# Design review: a nanobody against a DUF3297 family protein

The target is a DUF3297 family protein from Oceanospirillaceae, or possibly one domain of it.

Target sequence: MSDSKPELPNHLSINPRSPHYVEACFEFDIGIRFKGKERTDVEEYNISEGWVKVASPTAKDRFGRPLLMKLKGEVEAFYK

The binder is a 119-residue nanobody (VHH).

Starting sequence: QVQLVESGGGLVQPGGSLRLSCAASGFKISLYWMYWVRQAPGKGPEWLSHMNPFGLPTKYTDSVKGRFTISRDNAKNTLYLQMNSLKPDDTAVYYCVAQRSRDDSVFYWGQGTQVTVSS

Backbone model:
């Protein structure tokens, strides 16, 4: 189809089971800034609502998987 | 179908550098969580670092932080580990590992490449 980069959506998740997963975006590396600083631990973002989701370093669900923490603040996403 | 082949290991003196490569086939690495794991003689596996599908390298284990850098080239479908300031304690077999999503219990492992750091 098209070789051009898709526009980065307002809401994007890396989880292929999420309704906010857009596979075409992942052909390119994506940078995330949160409150003006790049973060390397982001798994989901929403620009208009102003949050990112990151894995907790310590908290886990009942299946032993890291819980996601929502951090509120200004979000920028861009292709690298 | 899914294959991961590591290369770039070898014998190196302390203070030296090596760059490991992991060539993937049967899937696009940009859609997967990619990991570097090492296993030294007499020790359990140590998960060094990973890269999520955004291409974001996250948290390095303390033993390699500042010395090792994970990266990938999506066009070549290849994951890299740049290892600098190598120490004898870095001697191990290094494995490339892939996982479709954090929720997935299936991990795909390469065969490993030997790194030996000795005078």

The target's site combines a hydrophobic patch (Leu12, Ile14, Phe26, Ile30, Val42, Tyr45) with acidic residues (Glu23, Glu27, Asp29, Asp41, Glu43) and loops carrying Pro16 and Arg65. Numbering is sequential along each chain and follows no antibody scheme.

Every verdict on binding reflects how an interface rates in a predicted structure, so structures and outcomes alike are computed, not measured. Each variant is compared with the template, the best design so far.

## 1. N52Q and P53H

In CDR2, Asn52 packs against the target's Ile14 and hydrogen-bonds to its Val42 backbone, while Pro53 rests on Ile14 and Phe26. Predicted affinity falls. Gln52 and His53 keep those contacts, and neighbors gain some, so the contacts do not explain the decline. Losing proline's rigidity may contribute.

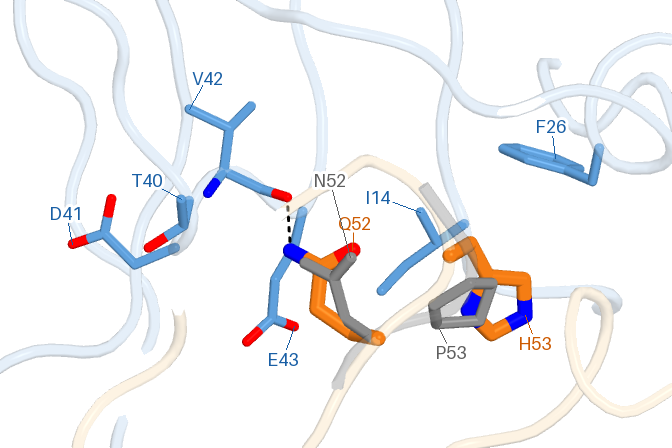
N52Q and P53H beside the target's Ile14, Phe26 and Val42, with old side chains gray, new ones orange and target residues blue. In every panel, a dashed line is a polar contact in that particular model; the text goes by what most predictions agree on, which may be fewer bonds.

## 2. L31D and F54I

Leu31 in CDR1 touches the target's Glu23. Phe54 in CDR2 lies against the target's Leu12, Ile14, Phe26, Ile30, Val42, Glu43 and Tyr45, and forms a backbone hydrogen bond with Ile30. The predicted effect is strongly negative, and the binder cannot be placed reliably. Aspartate may repel Glu23, and isoleucine probably underfills the patch.

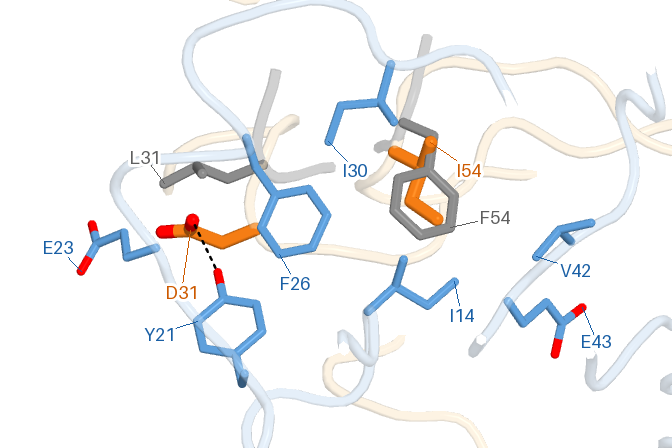
L31D and F54I with the target's Ile14, Glu23, Phe26 and Val42.

## 3. S30F and R102Y

Ser30 in CDR1 hydrogen-bonds to the target's Phe26 backbone. Arg102 in CDR3 forms a salt bridge with the target's Glu43 and packs against Pro66. Predicted binding is greatly reduced, with no dependable model of the complex. Tyrosine cannot supply the salt bridge, a plausible cost, though either substitution could be responsible.

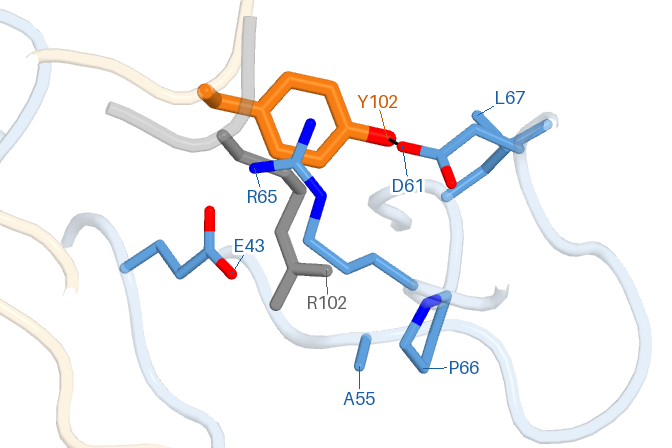
R102Y near the target's Glu43, Arg65 and Pro66.

## 4. F54V and T58I

Both lie in CDR2, where Phe54 covers the hydrophobic patch and Thr58 leans on the target's Asp41. Predicted affinity falls steeply, and the binder's position becomes uncertain. Valine likely leaves much of the patch uncovered, while isoleucine removes a hydroxyl beside an acidic residue.

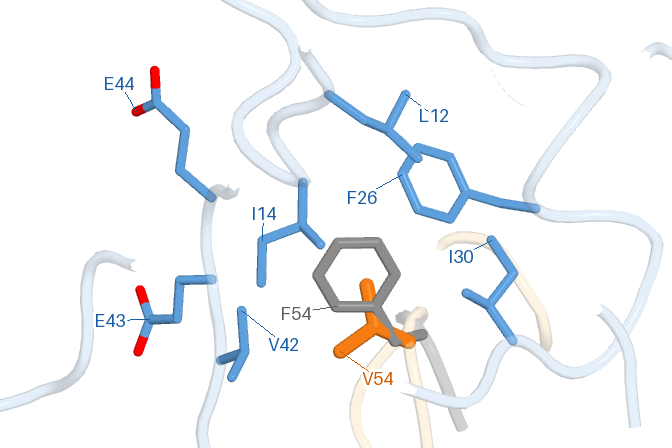
F54V among the target's Leu12, Ile14, Phe26, Ile30 and Val42.

## 5. F54T and T58R

The same residues change: Phe54 on the patch and Thr58 against the target's Asp41. The predicted effect is large and negative. Thr54 retains only its packing and backbone bond with the target's Ile30, and the binder's Asn52 loses its hydrogen bond. Arg58 finds no lasting partner despite its complementary charge. Backbone pairing apparently cannot make up for the lost hydrophobic packing.

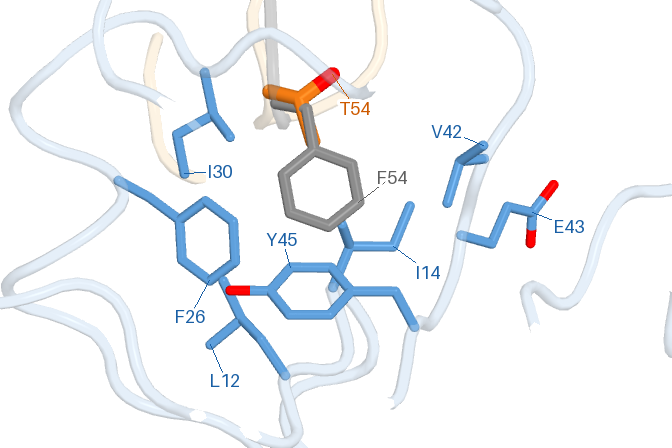
F54T with the target's Ile14, Phe26, Ile30 and Tyr45.

## 6. W33Y and T58I

Trp33 in CDR1 packs against the target's Ile14 and Glu43, and Thr58 against its Asp41. Predicted binding is much reduced. Tyr33 stays on Ile14 and trades packing on Glu43 for a hydrogen bond, while Ile58 only grazes Thr40 and Asp41. Looser packing at either position could be the cause.

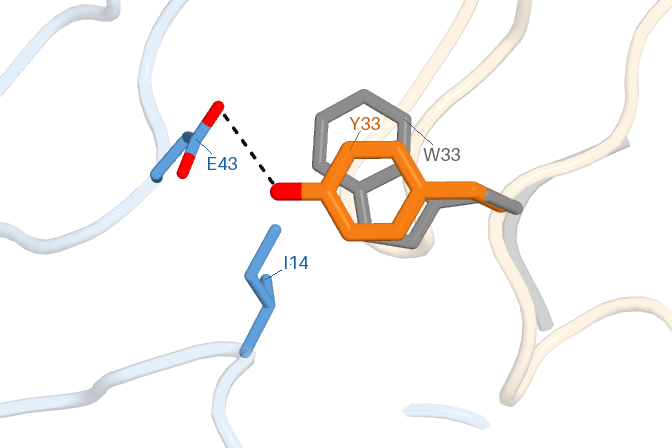
W33Y beside the target's Ile14 and Glu43.

## 7. F54I and P57Q

Phe54 spans the patch, and the binder's Pro57, also in CDR2, makes a backbone hydrogen bond to the target's Thr40. Predicted affinity falls sharply. Ile54 reaches the target's Ile14, Phe26, Ile32 and Val42 but loses the rest, including the Ile30 backbone bond, which passes to the binder's Gly55. Gln57 keeps the Thr40 bond and adds packing, but Asn52 loses its hydrogen bond. The loop seems to shift around a poorly filled patch.

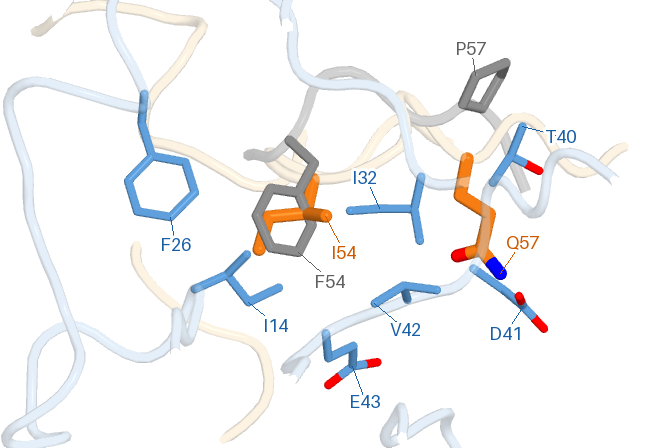
F54I and P57Q with the target's Ile14, Phe26, Thr40 and Val42.

## 8. S30Y and Q99R

Ser30 hydrogen-bonds to the target's Phe26 backbone, while Gln99 in CDR3 has no consistent target contact. Predicted affinity rises, and this variant becomes the template. Tyr30 packs against the target's Phe26 and Glu27, and Phe54 now also reaches the target's Ile32, although the binder's Lys28 loses its salt bridge to Glu27. The added aromatic surface is a plausible reason. Arg99 makes no stable contact, but an indirect contribution remains possible.

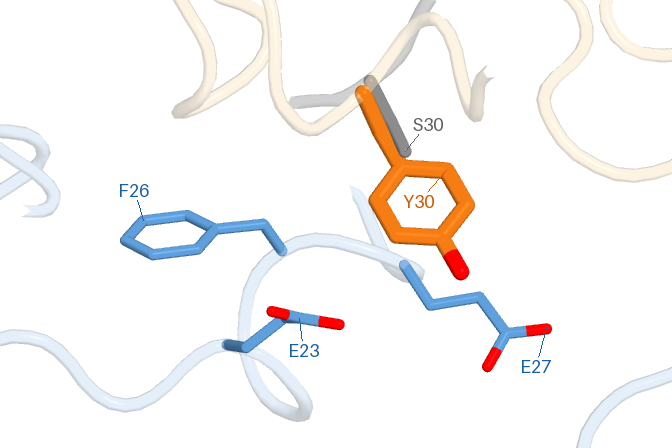
S30Y near the target's Glu23, Phe26 and Glu27.

## 9. L31Y and N52K

Leu31 now touches the target's Glu23 and Phe26. Asn52 packs against the target's Ile14 and bonds to its Val42 backbone. The predicted effect is severely negative, leaving no trustworthy binding arrangement. Both replacements are larger and may crowd the interface, and lysine brings a charge next to the hydrophobic patch.

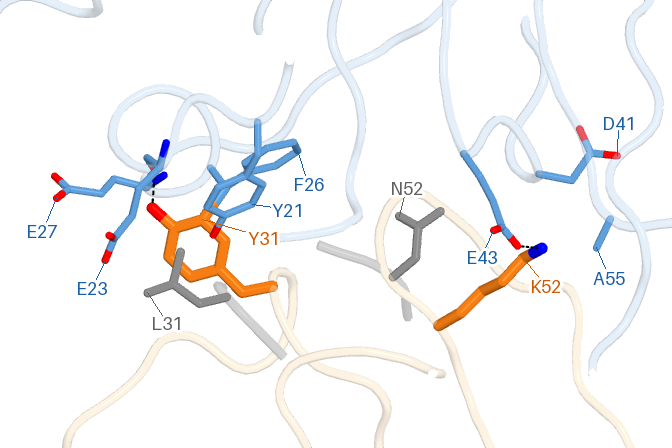
L31Y and N52K with the target's Glu23, Phe26, Asp41 and Glu43.

## 10. Y30H and F54Y

Tyr30 rests on the target's Phe26 and Glu27, and Phe54 fills the patch. Predicted binding is reduced. His30 keeps the same partners, and Tyr54 preserves phenylalanine's contacts while adding hydrogen bonds to the target's Leu12 and Glu43 backbones. The binder's Leu56 loses contact with Val42. The new bonds may not repay the cost of burying a hydroxyl, or the smaller histidine may pack less well.

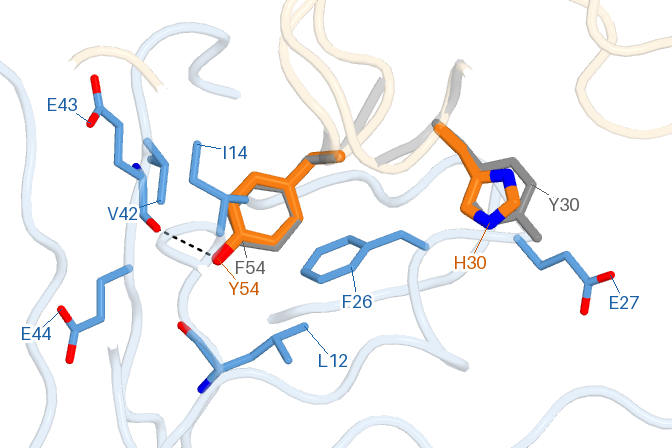
Y30H and F54Y beside the target's Leu12, Phe26, Glu27 and Glu43.

## 11. Y30R and W33Y

In CDR1, Tyr30 packs against the target's Phe26 and Glu27, and Trp33 against its Ile14 and Glu43. Predicted affinity falls a long way. Arg30 keeps the packing and adds a Glu27 salt bridge and a Phe26 backbone bond, while Tyr33 adds a hydrogen bond to Glu43. The framework's Asn74 loses its bond to the Glu27 backbone. These contacts scarcely explain the drop, though flexible arginine may be a poor substitute for a ring.

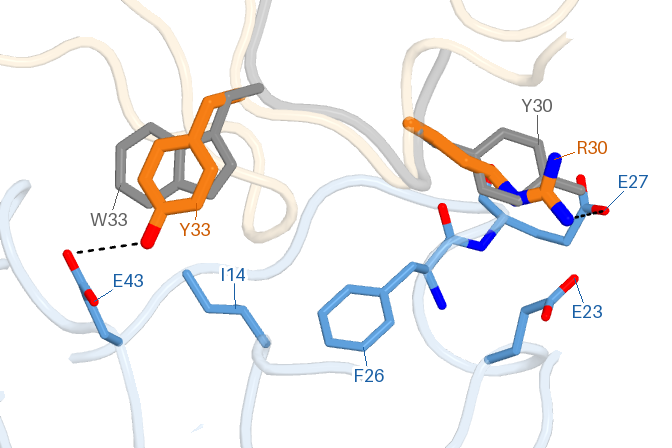
Y30R and W33Y with the target's Ile14, Phe26, Glu27 and Glu43.

## 12. P57A and T58Y

The binder's Pro57 makes a backbone hydrogen bond to the target's Thr40, which Thr58 only brushes in this template. The predicted effect is positive, and both substitutions are carried forward. Ala57 keeps the bond and Tyr58 likewise just skims Thr40, so the contacts offer no clear explanation. Removing proline may let the loop settle more comfortably.

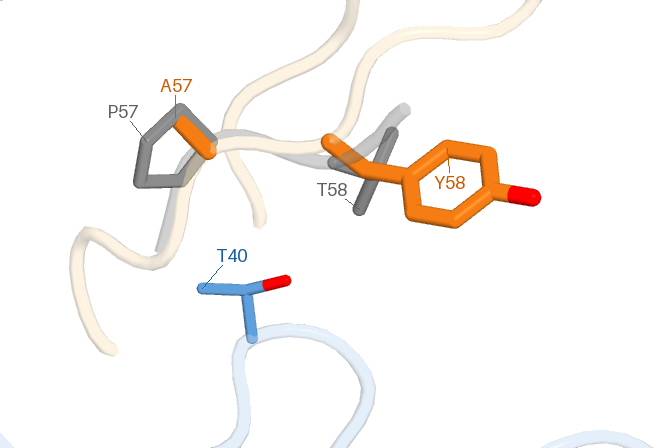
P57A and T58Y next to the target's Thr40.

## 13. L31F and R100P

Leu31 lies against the target's Glu23 and Phe26. Arg100 in CDR3 packs on the target's Pro16 and hydrogen-bonds to Tyr21. Predicted binding is reduced. Phe31 keeps leucine's partners, but Pro100 has no sustained contact, and the binder's Ser101 also leaves Pro16. The framework's Arg72 loses a bond to the Phe26 backbone. Disengagement of this stretch of CDR3 is a likely contributor.

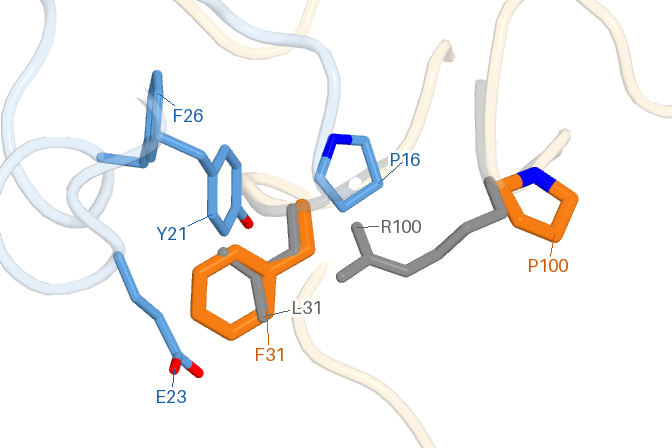
L31F and R100P with the target's Pro16, Tyr21, Glu23 and Phe26.

## 14. Y30W and W33Y

Tyr30 covers the target's Phe26 and Glu27, while Trp33 contacts its Ile14 and Glu43. Predicted binding is improved, and the template takes both substitutions. Trp30 offers the same partners a larger ring. Tyr33 keeps its packing and hydrogen-bonds to Glu43, against which the binder's Arg102 stops packing, and the binder's Asp103 gains a bond to the target's Asn15.

W33Y also appears in variants 6 and 11, which both fare far worse. Its value may depend on the accompanying residues, or Trp30 may supply the gain.

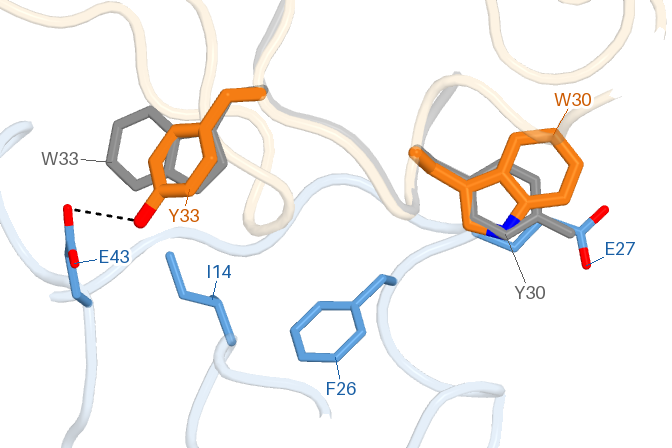
Y30W and W33Y beside the target's Ile14, Phe26, Glu27 and Glu43.

## 15. F54H and S101W

Phe54 occupies the hydrophobic patch, and Ser101 in CDR3 touches the target's Pro16. Predicted affinity falls heavily, and no convincing placement emerges. Histidine is probably too small and polar for the patch despite its ring, and tryptophan may not fit beside Pro16.

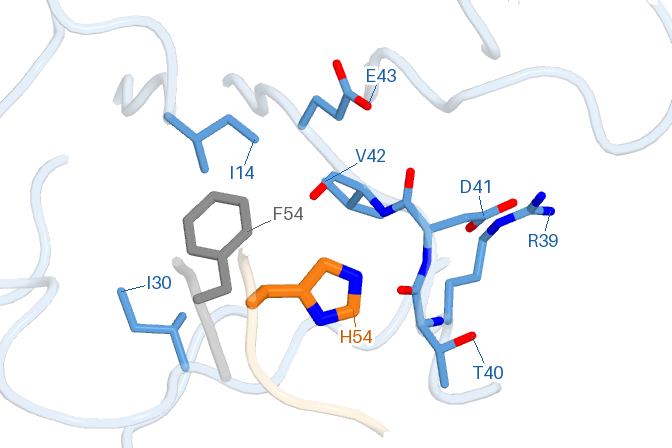
F54H among the target's Ile14, Ile30, Val42 and Glu43.

## 16. L56P and R100T

Leu56 in CDR2 packs against the target's Thr40 and Val42, and Arg100 against its Pro16. The predicted effect is strongly negative. Pro56 retains only Thr40, and Thr100 makes no persistent contact. Both shorter side chains give up packing, which probably explains the loss, and proline may also distort CDR2.

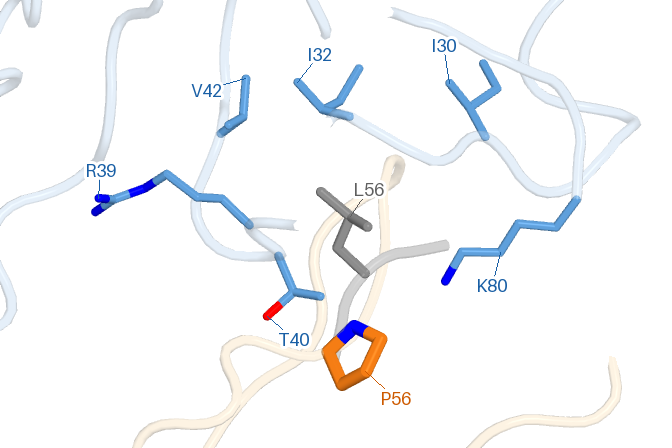
L56P near the target's Ile30, Thr40 and Val42.

## The final design

Variant 14 is the best overall, carrying S30W, W33Y, P57A, T58Y and Q99R. Its predicted binding is greatly improved over the start, and its interface is modelled with confidence. In this model, Tyr58 packs against the target's Asp41 and hydrogen-bonds to its Ala55 backbone.

Final sequence: QVQLVESGGGLVQPGGSLRLSCAASGFKIWLYYMYWVRQAPGKGPEWLSHMNPFGLAYKYTDSVKGRFTISRDNAKNTLYLQMNSLKPDDTAVYYCVARRSRDDSVFYWGQGTQVTVSS

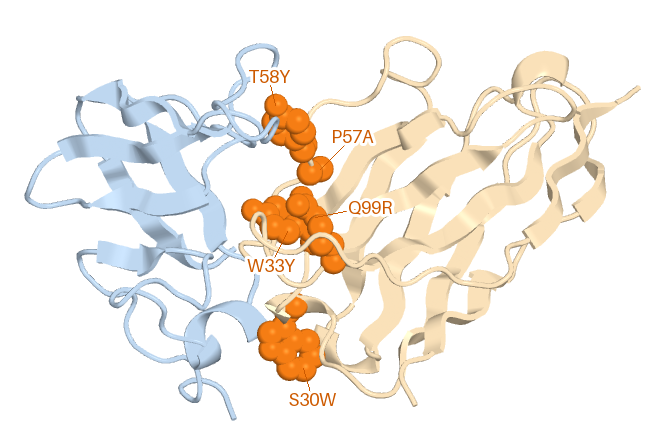
The whole final complex, with the target pale blue, the binder pale orange and side chains that differ from the start as orange spheres.

## What this target wants

Substitutions always come in pairs here, so preferences at single positions are inferences.

The predictions favor phenylalanine at binder position 54, filling the target's hydrophobic patch and pairing backbones with its Ile30. Every variant replacing it loses ground, tyrosine least severely. Around it, they favor keeping Asn52, Pro53 and Leu56, with Ala57 and Tyr58 beside the target's Thr40 and Asp41.

In CDR1, the favored combination is a large aromatic at 30, over the target's Phe26 and Glu27, with leucine at 31. Tyr33 against the target's Glu43 succeeds only alongside Trp30 among the combinations tried.

In CDR3, the predictions favor retaining Arg100 and Ser101 on the target's Pro16, and Arg102 paired with its Glu43. The binder's Asp103 and framework Arg72, never varied, add salt bridges to the target's Arg17 and Arg65, and to its Asp29, respectively.

The predictions argue against small or polar residues at 54, longer ones at 52, isoleucine at 58, and shorter replacements at 56 or 100. Extra hydrogen bonds or salt bridges alone do not ensure higher predicted affinity, and the best designs preserve the hydrophobic packing while adding aromatic surface at its edge.